The target is N-(5'-phosphoribosyl)anthranilate isomerase from Campylobacter: MKIKICGIKTISEAKSVCECEFDGVRVDFIGLIFADSKRKVSVETARDIANLAHKFGVKAVGVFSGIKFDEIASIVEFANLDVVQIYEKVEDKTKFGCEVWQVFSVGDSLPSFEGSYDKILFDTKGASKGGNGVKFDWDLLQGLDARFGLAGGIGVENLKDAMKLKPSFVDINSCIENEFGFKDIKKVYEILKIVSLGDLK

The starting design is an 84-residue minibinder: MSLELSPEARARFEALLESPNPDLGEGFALFLRELKEEFGKDVARSEAAPYFRALMEAIDRENPDEDFEEALRLLESAFREVLG

Predicted starting complex, target first:
């Protein structure tokens, strides 16, 4: 199972997260938020962070909502992004020039899986993009015959339960932050440790 | 920054942004005391996050290899001391 740490805001934060390792387990993806959010980054900072992540073999995921697709494609090229994570329905995934993750926001039921994308990412339906720290009812995913990423309220306390769903990756943001929205590196290590021990079982 | 700071508080924060080291924690604590005096503890607590982020970004611009955990610890300690 792969690990995404979203909402990276500074180069030093990215370096500390990418350097984390426990028993051969490392972060696989970092997320850079371009949507309207307290975690939003400039395209210049995103480029510097993405280039840093690549030195560690970590992929950079751009998180987009409310941005024109032509502008997203320009940001991907400028910032050297590996993945577009997007909330709006994509009709033609080839417009972005990289891998596309379609976000499906989950409320009381699963939505239709319409669109053009490479991977599904489930997130909790809520007021703000890029995570609000609340999980949805994961029983809705029981018996789903599809590969998916899982986001929405995942942290140290519920990661083991999230792993029982056998997602392709987990996407973790606010539940491993301090009160100011910066990653708590001790919690990042705990995530890596839990994944490492869970993979042995 | 969302608050309308006094000239003194603004000048203090701008000076800290320009030279965040070596006294980052003390500098932020002094700024937070002025914010608390001007707006009260509850407003200062709810509005501190943009200033915290601005300082973390300023440190990054000065030295991208800066110790993230130490900078974070110093700013968190200042916040807890003044507004905790």

The site on the target combines a helix spanning I11 to S16, helical I185, and loops carrying K9 and T10, K38 to V41, and N178 to K183. The binder meets it mainly with helices 3 and 4. Binder F52, M56, F68 and L72 surround target F182, while F52 and F79 lie against target F180. Binder R53, D60, D65 and E76 add polar contacts.

All structures and outcomes here are computational predictions, untested by experiment. Every mutation is in the binder, and each design is built on and compared with the running best.

## Design 1: E57D+E69R+F79L

E57D+E69R+F79L is predicted to diminish binding sharply. Beforehand, binder E57 grazes target T10, E69 rests on target I185, and F79 on target F180. The mutant cannot be placed reliably, so the effects of a shorter acid, a reversed charge and a lost ring cannot be separated.

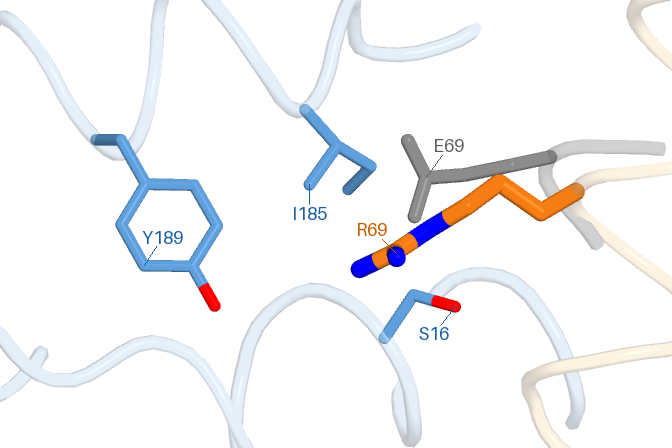
E69R overlaid on the earlier pose, with the old side chain gray, the new one orange, and target S16, I185 and Y189 blue. The close-ups each come from a single predicted structure, whose polar contacts are dashed; only those that persist from model to model count as bonds in the text.

## Design 2: D60N

With D60N, the modelled interface deteriorates severely. Binder D60, in helix 3, hydrogen-bonds to target S12 and the backbone of I11 and S12. Asparagine is similar in size, yet no dependable pose remains. A charged carboxylate probably suits the exposed backbone NH groups at the start of this target helix much better than a neutral amide.

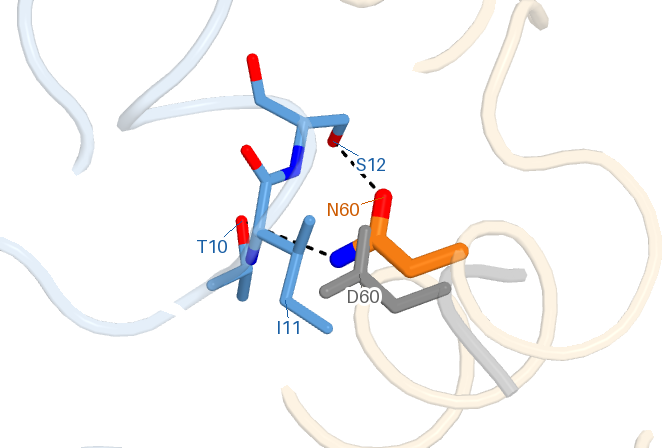
D60N beside target T10, I11 and S12.

## Design 3: F68Y

F68Y is predicted to boost binding and becomes the running best. The ring, on binder helix 4, keeps its contacts with target S12, E13, S16, F182 and I185. New hydrogen bonds reach target E13 and the backbone of K183, suggesting that the hydroxyl finds polar partners at no cost to packing.

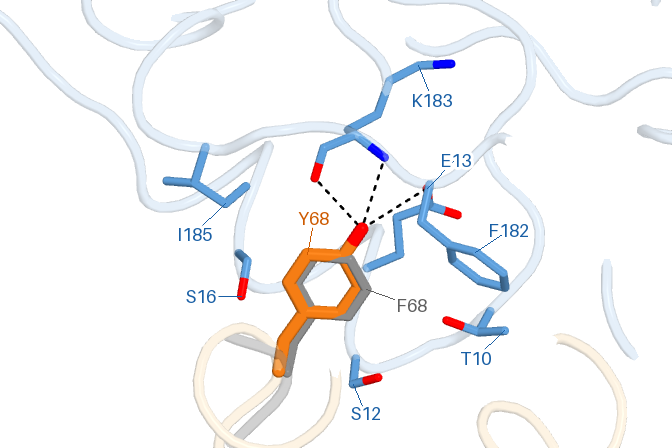
F68Y among target S12, E13, S16, F182, K183 and I185.

## Design 4: E62Q+Y68F+F79V

The modelled interface deteriorates greatly with E62Q+Y68F+F79V. The binder adopts a different pose, in which F68 leaves the tyrosine's pocket for target R39. Binder V79 still meets target F180, and position 62 has no stable contact in either form. Losing the hydroxyl may contribute, but phenylalanine occupies that pocket in the starting design, so this hardly explains the whole shift.

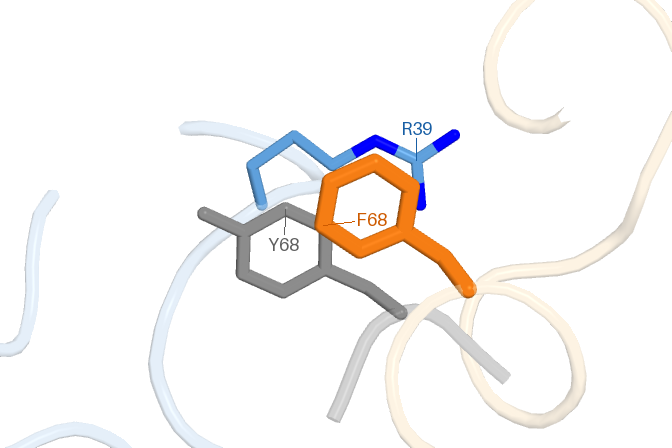
Y68F near target R39, with the old binder superposed on the new pose.

## Design 5: D60T+Y68V

D60T+Y68V is predicted to diminish binding drastically, and no credible pose emerges. Threonine lacks the charge that binder D60 offers the target backbone, while valine has neither the ring nor the hydroxyl of Y68. Either loss could be responsible.

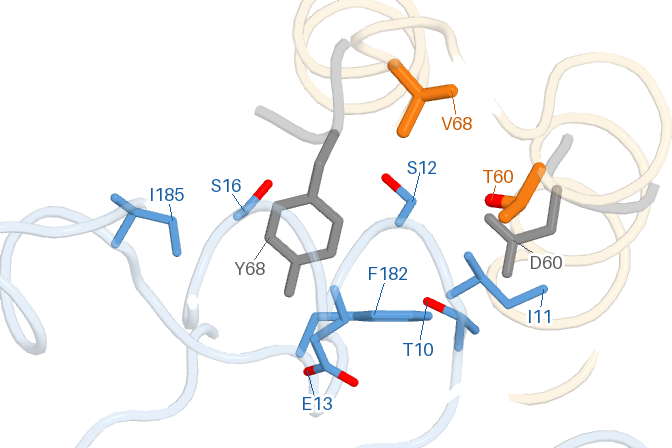
Y68V and D60T with target I11, S12, E13, F182 and I185.

## Design 6: M56F+F79L

Under M56F+F79L, the modelled interface deteriorates severely. Binder M56 and F79 originally touch target F182 and F180, respectively, but the mutant's placement is uncertain. A rigid ring may fit poorly where flexible methionine lies, though F79L could share the blame.

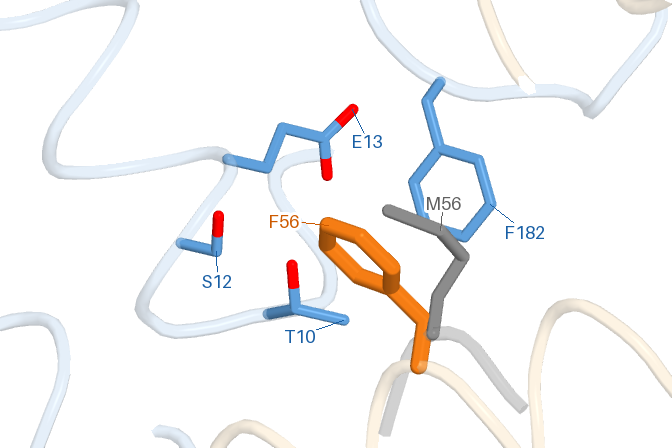
M56F near target T10, S12, E13 and F182.

## Design 7: D65N+F79V

With D65N+F79V, the modelled interface improves, and both mutations are carried forward. Binder loop residue 65 gives up its salt bridge to target K15 and now only brushes it. V79 maintains contact with target F180, so a ring is not required for that. Elsewhere, binder R45 gains a salt bridge to target E179. This may offset the lost pair, but neither mutation can be credited alone.

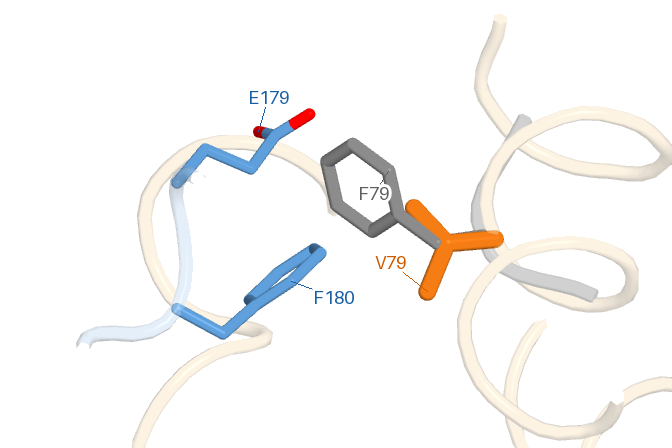
F79V beside target E179 and F180.

## Design 8: V43K+E66A+L74R

V43K+E66A+L74R is predicted to boost binding, making it the running best. Binder positions 43 and 74, in helices 3 and 4, have no lasting target contact before or after, and loop residue 66 only skims target S12 throughout. Binder D60 shifts some packing from target T10 to S12. These contacts do not readily explain the gain.

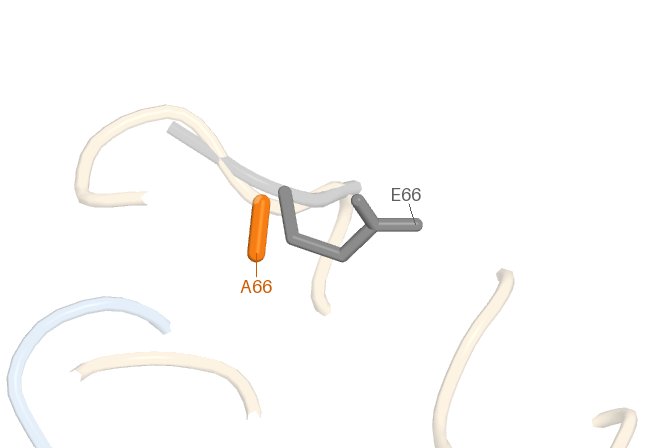
E66A, with no target residue near enough to draw.

## Design 9: R53P+Y68L+E76N

Predicted binding diminishes steeply with R53P+Y68L+E76N. In the running best, binder R53 hydrogen-bonds to the backbone of target K38 and K40, Y68 to target E13, and E76 to target N178. The mutant has no reliable pose. All those bonds are at risk, and proline may also distort helix 3.

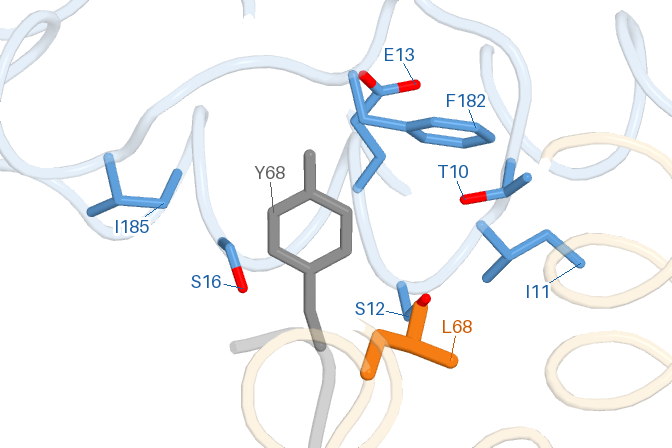
Y68L overlaid on the earlier pose, with target S12, E13, S16, F182 and I185.

## Design 10: M56F+D60V+Y68E

The modelled interface deteriorates drastically with M56F+D60V+Y68E, leaving no trustworthy arrangement. Valine cannot reproduce the side-chain hydrogen bonds of binder D60, and glutamate at 68 would bring a negative charge near target E13. Together with a bulkier residue against target F182, these offer several plausible causes.

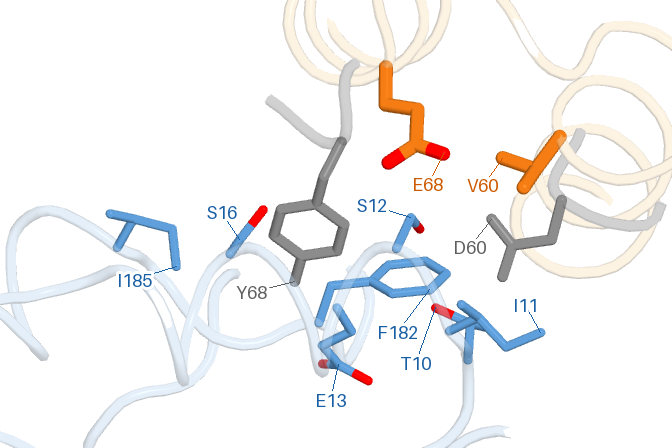
Y68E and D60V with target I11, S12, E13, F182 and I185.

## Design 11: R45A+R53D+E69F

R45A+R53D+E69F is predicted to diminish binding greatly. It removes the arginines that engage target E179 and the K38 to K40 backbone, and alters the residue lying on target I185. With no convincing pose to inspect, the loss of these polar links is only a likely explanation.

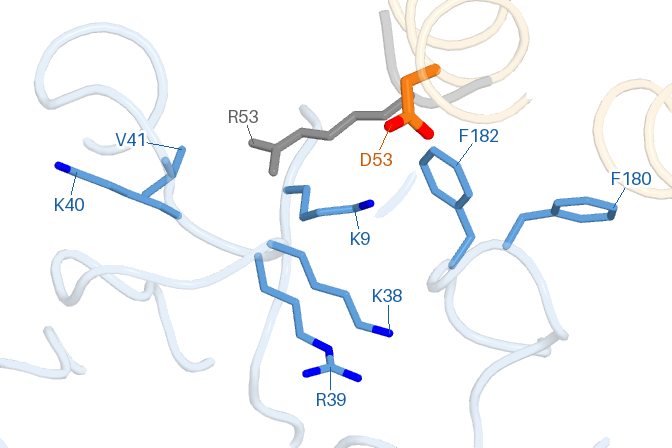
R53D facing target K9, K38, K40 and F182.

## Design 12: M56S

With M56S alone, the modelled interface deteriorates severely. Methionine in binder helix 3 lies against target F182, whereas the serine mutant finds no secure placement. A short polar side chain probably leaves a gap in the hydrophobic cluster around that ring.

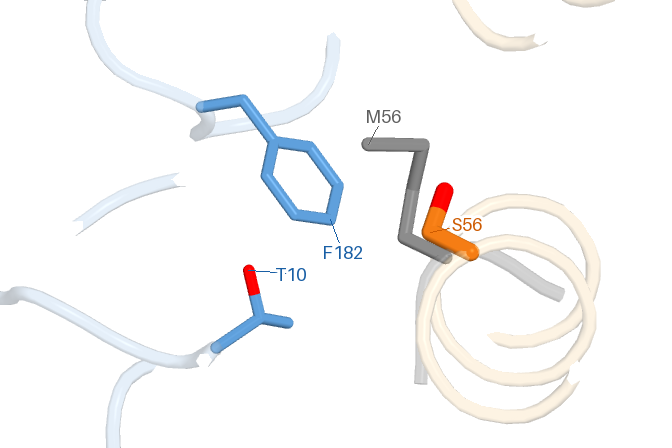
M56S beside target T10 and F182.

## Design 13: R53E

R53E is predicted to diminish binding. Glutamate still touches target K9 and F182 and even forms a salt bridge with K9. However, it cannot donate arginine's hydrogen bonds to the backbone of target K38 and K40, and binder D60 loses packing against target S12. The new charge pair apparently falls short of replacing these interactions.

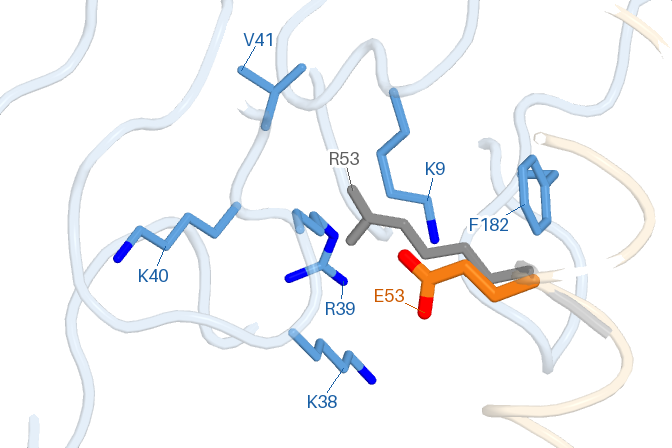
R53E among target K9, K38, K40 and F182.

## Design 14: E57R+E76S

The modelled interface deteriorates sharply with E57R+E76S. Binder residue 57, formerly just grazing target T10, now hydrogen-bonds to the target K40 backbone. Meanwhile, binder R53 loses its bonds to that loop and its contact with target K9, as though the arginines compete. The shorter S76 also forfeits the hydrogen bond to target N178, so either mutation may matter.

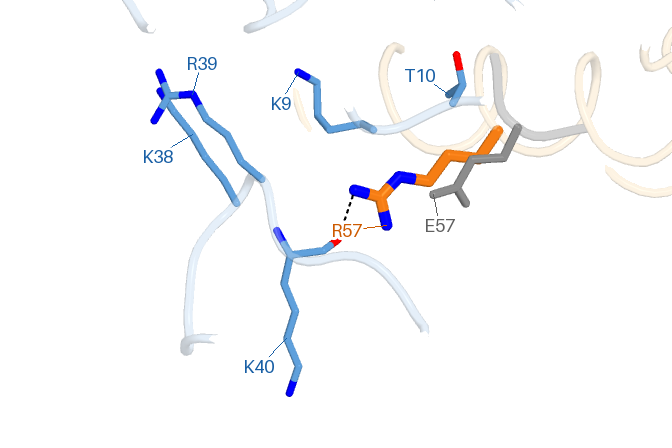
E57R near target K9, T10, K38, R39 and K40.

## Design 15: F52L+Y68M

F52L+Y68M is predicted to diminish binding by a wide margin. Binder F52 had spanned target F180 and F182, and Y68 had combined packing with hydrogen bonds. The mutant cannot be positioned with confidence, suggesting that hydrophobicity alone is insufficient at one or both positions.

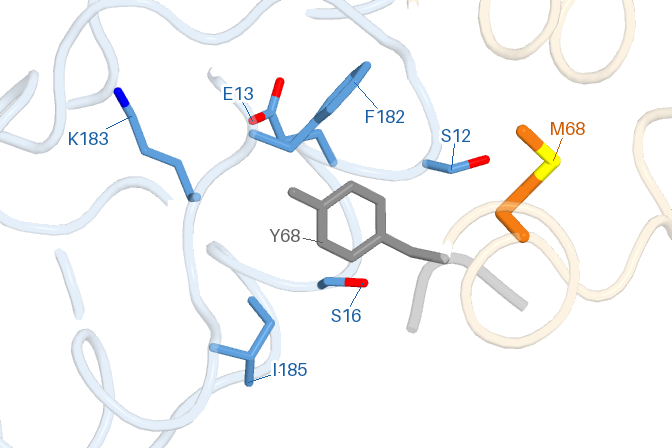
Y68M among target S12, E13, S16, F182, K183 and I185.

## Design 16: R53E+M56L+Y68F

With R53E+M56L+Y68F, the modelled interface deteriorates greatly. Each new side chain still touches target F182, E53 pairs with target K9, and binder A49 and D60 gain contact with target F180 and T10, respectively. The hydrogen bonds of R53 and Y68 are gone, however, and the packing seems unable to compensate. The effect of M56L itself is unresolved.

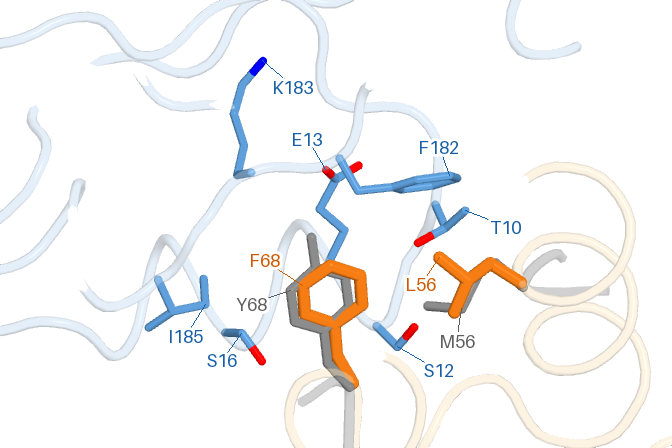
Y68F and M56L with target T10, E13, F182, K183 and I185.

## Design 17: E18S+R53N+Y68F

E18S+R53N+Y68F is predicted to diminish binding severely. Binder residue 18, in helix 1, has no persistent target contact either way. N53 retains only target F182, and F68 fills its pocket without hydrogen bonding. Binder A49 gains target F180 while D60 loses packing on target S12. Again, missing hydrogen bonds are a plausible cause.

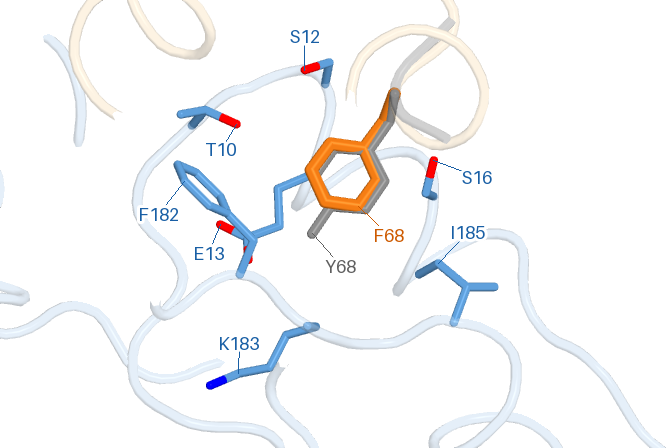
Y68F among target S12, E13, S16, F182, K183 and I185.

## Design 18: R53S+V79F

The modelled interface deteriorates with R53S+V79F. Binder S53 hydrogen-bonds to target K9 and touches F182, but no longer bonds to the target K38 and K40 backbone. The restored F79 meets target E179 as well as F180. Losing arginine's reach would be consistent with design 13, although the larger residue at 79 may also contribute.

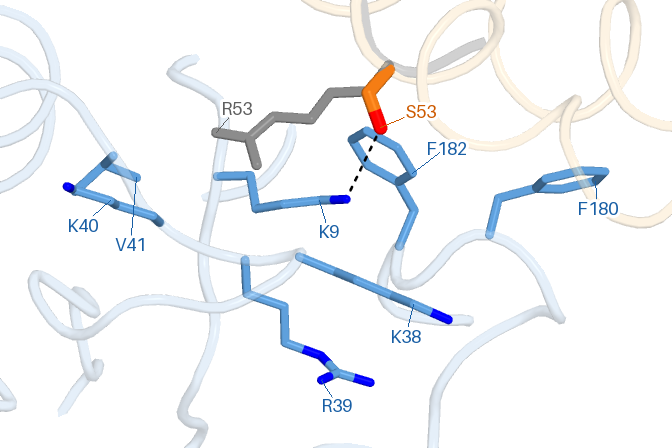
R53S facing target K9, K38, K40, F180 and F182.

## The overall best and what the target favors

Design 8 is the overall best, carrying V43K+D65N+E66A+F68Y+L74R+F79V. Its interface is modelled with confidence and is greatly improved over the start.

Its sequence is: MSLELSPEARARFEALLESPNPDLGEGFALFLRELKEEFGKDKARSEAAPYFRALMEAIDRENPNADYEEALRRLESAVREVLG

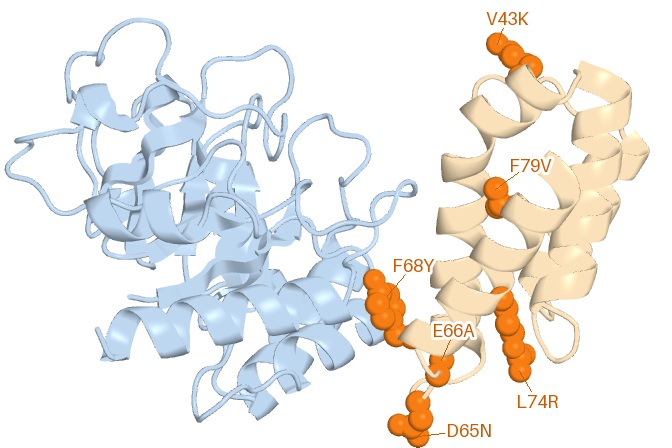
The final complex, with the target pale blue, the binder pale orange, and side chains that differ from the start as orange spheres.

The predictions favor a hydrophobic cover for target F180 and F182, supplied by binder F52, M56, L72 and V79. Position 56 appears to need a long nonpolar side chain, and methionine is the best-supported choice. Valine suffices at 79, at least alongside N65.

Around that core, they favor well-placed hydrogen bonds, particularly to the target backbone. Binder position 60 calls for aspartate facing target I11 and S12, position 53 for arginine reaching target K38 and K40, and position 68 for tyrosine, whose ring packs while its hydroxyl engages target E13 and K183. Binder R45, E69 and E76 add contacts with target E179, I185 and N178, respectively, though their individual worth is untested.

The clearest things to avoid, according to the predictions, are neutralizing D60, making position 56 small and polar, reversing the charge of R53, and giving up the Y68 hydroxyl. An extra arginine at 57 is also suspect. A new salt bridge or added packing should not be expected to make up for lost bonds to this target's backbone.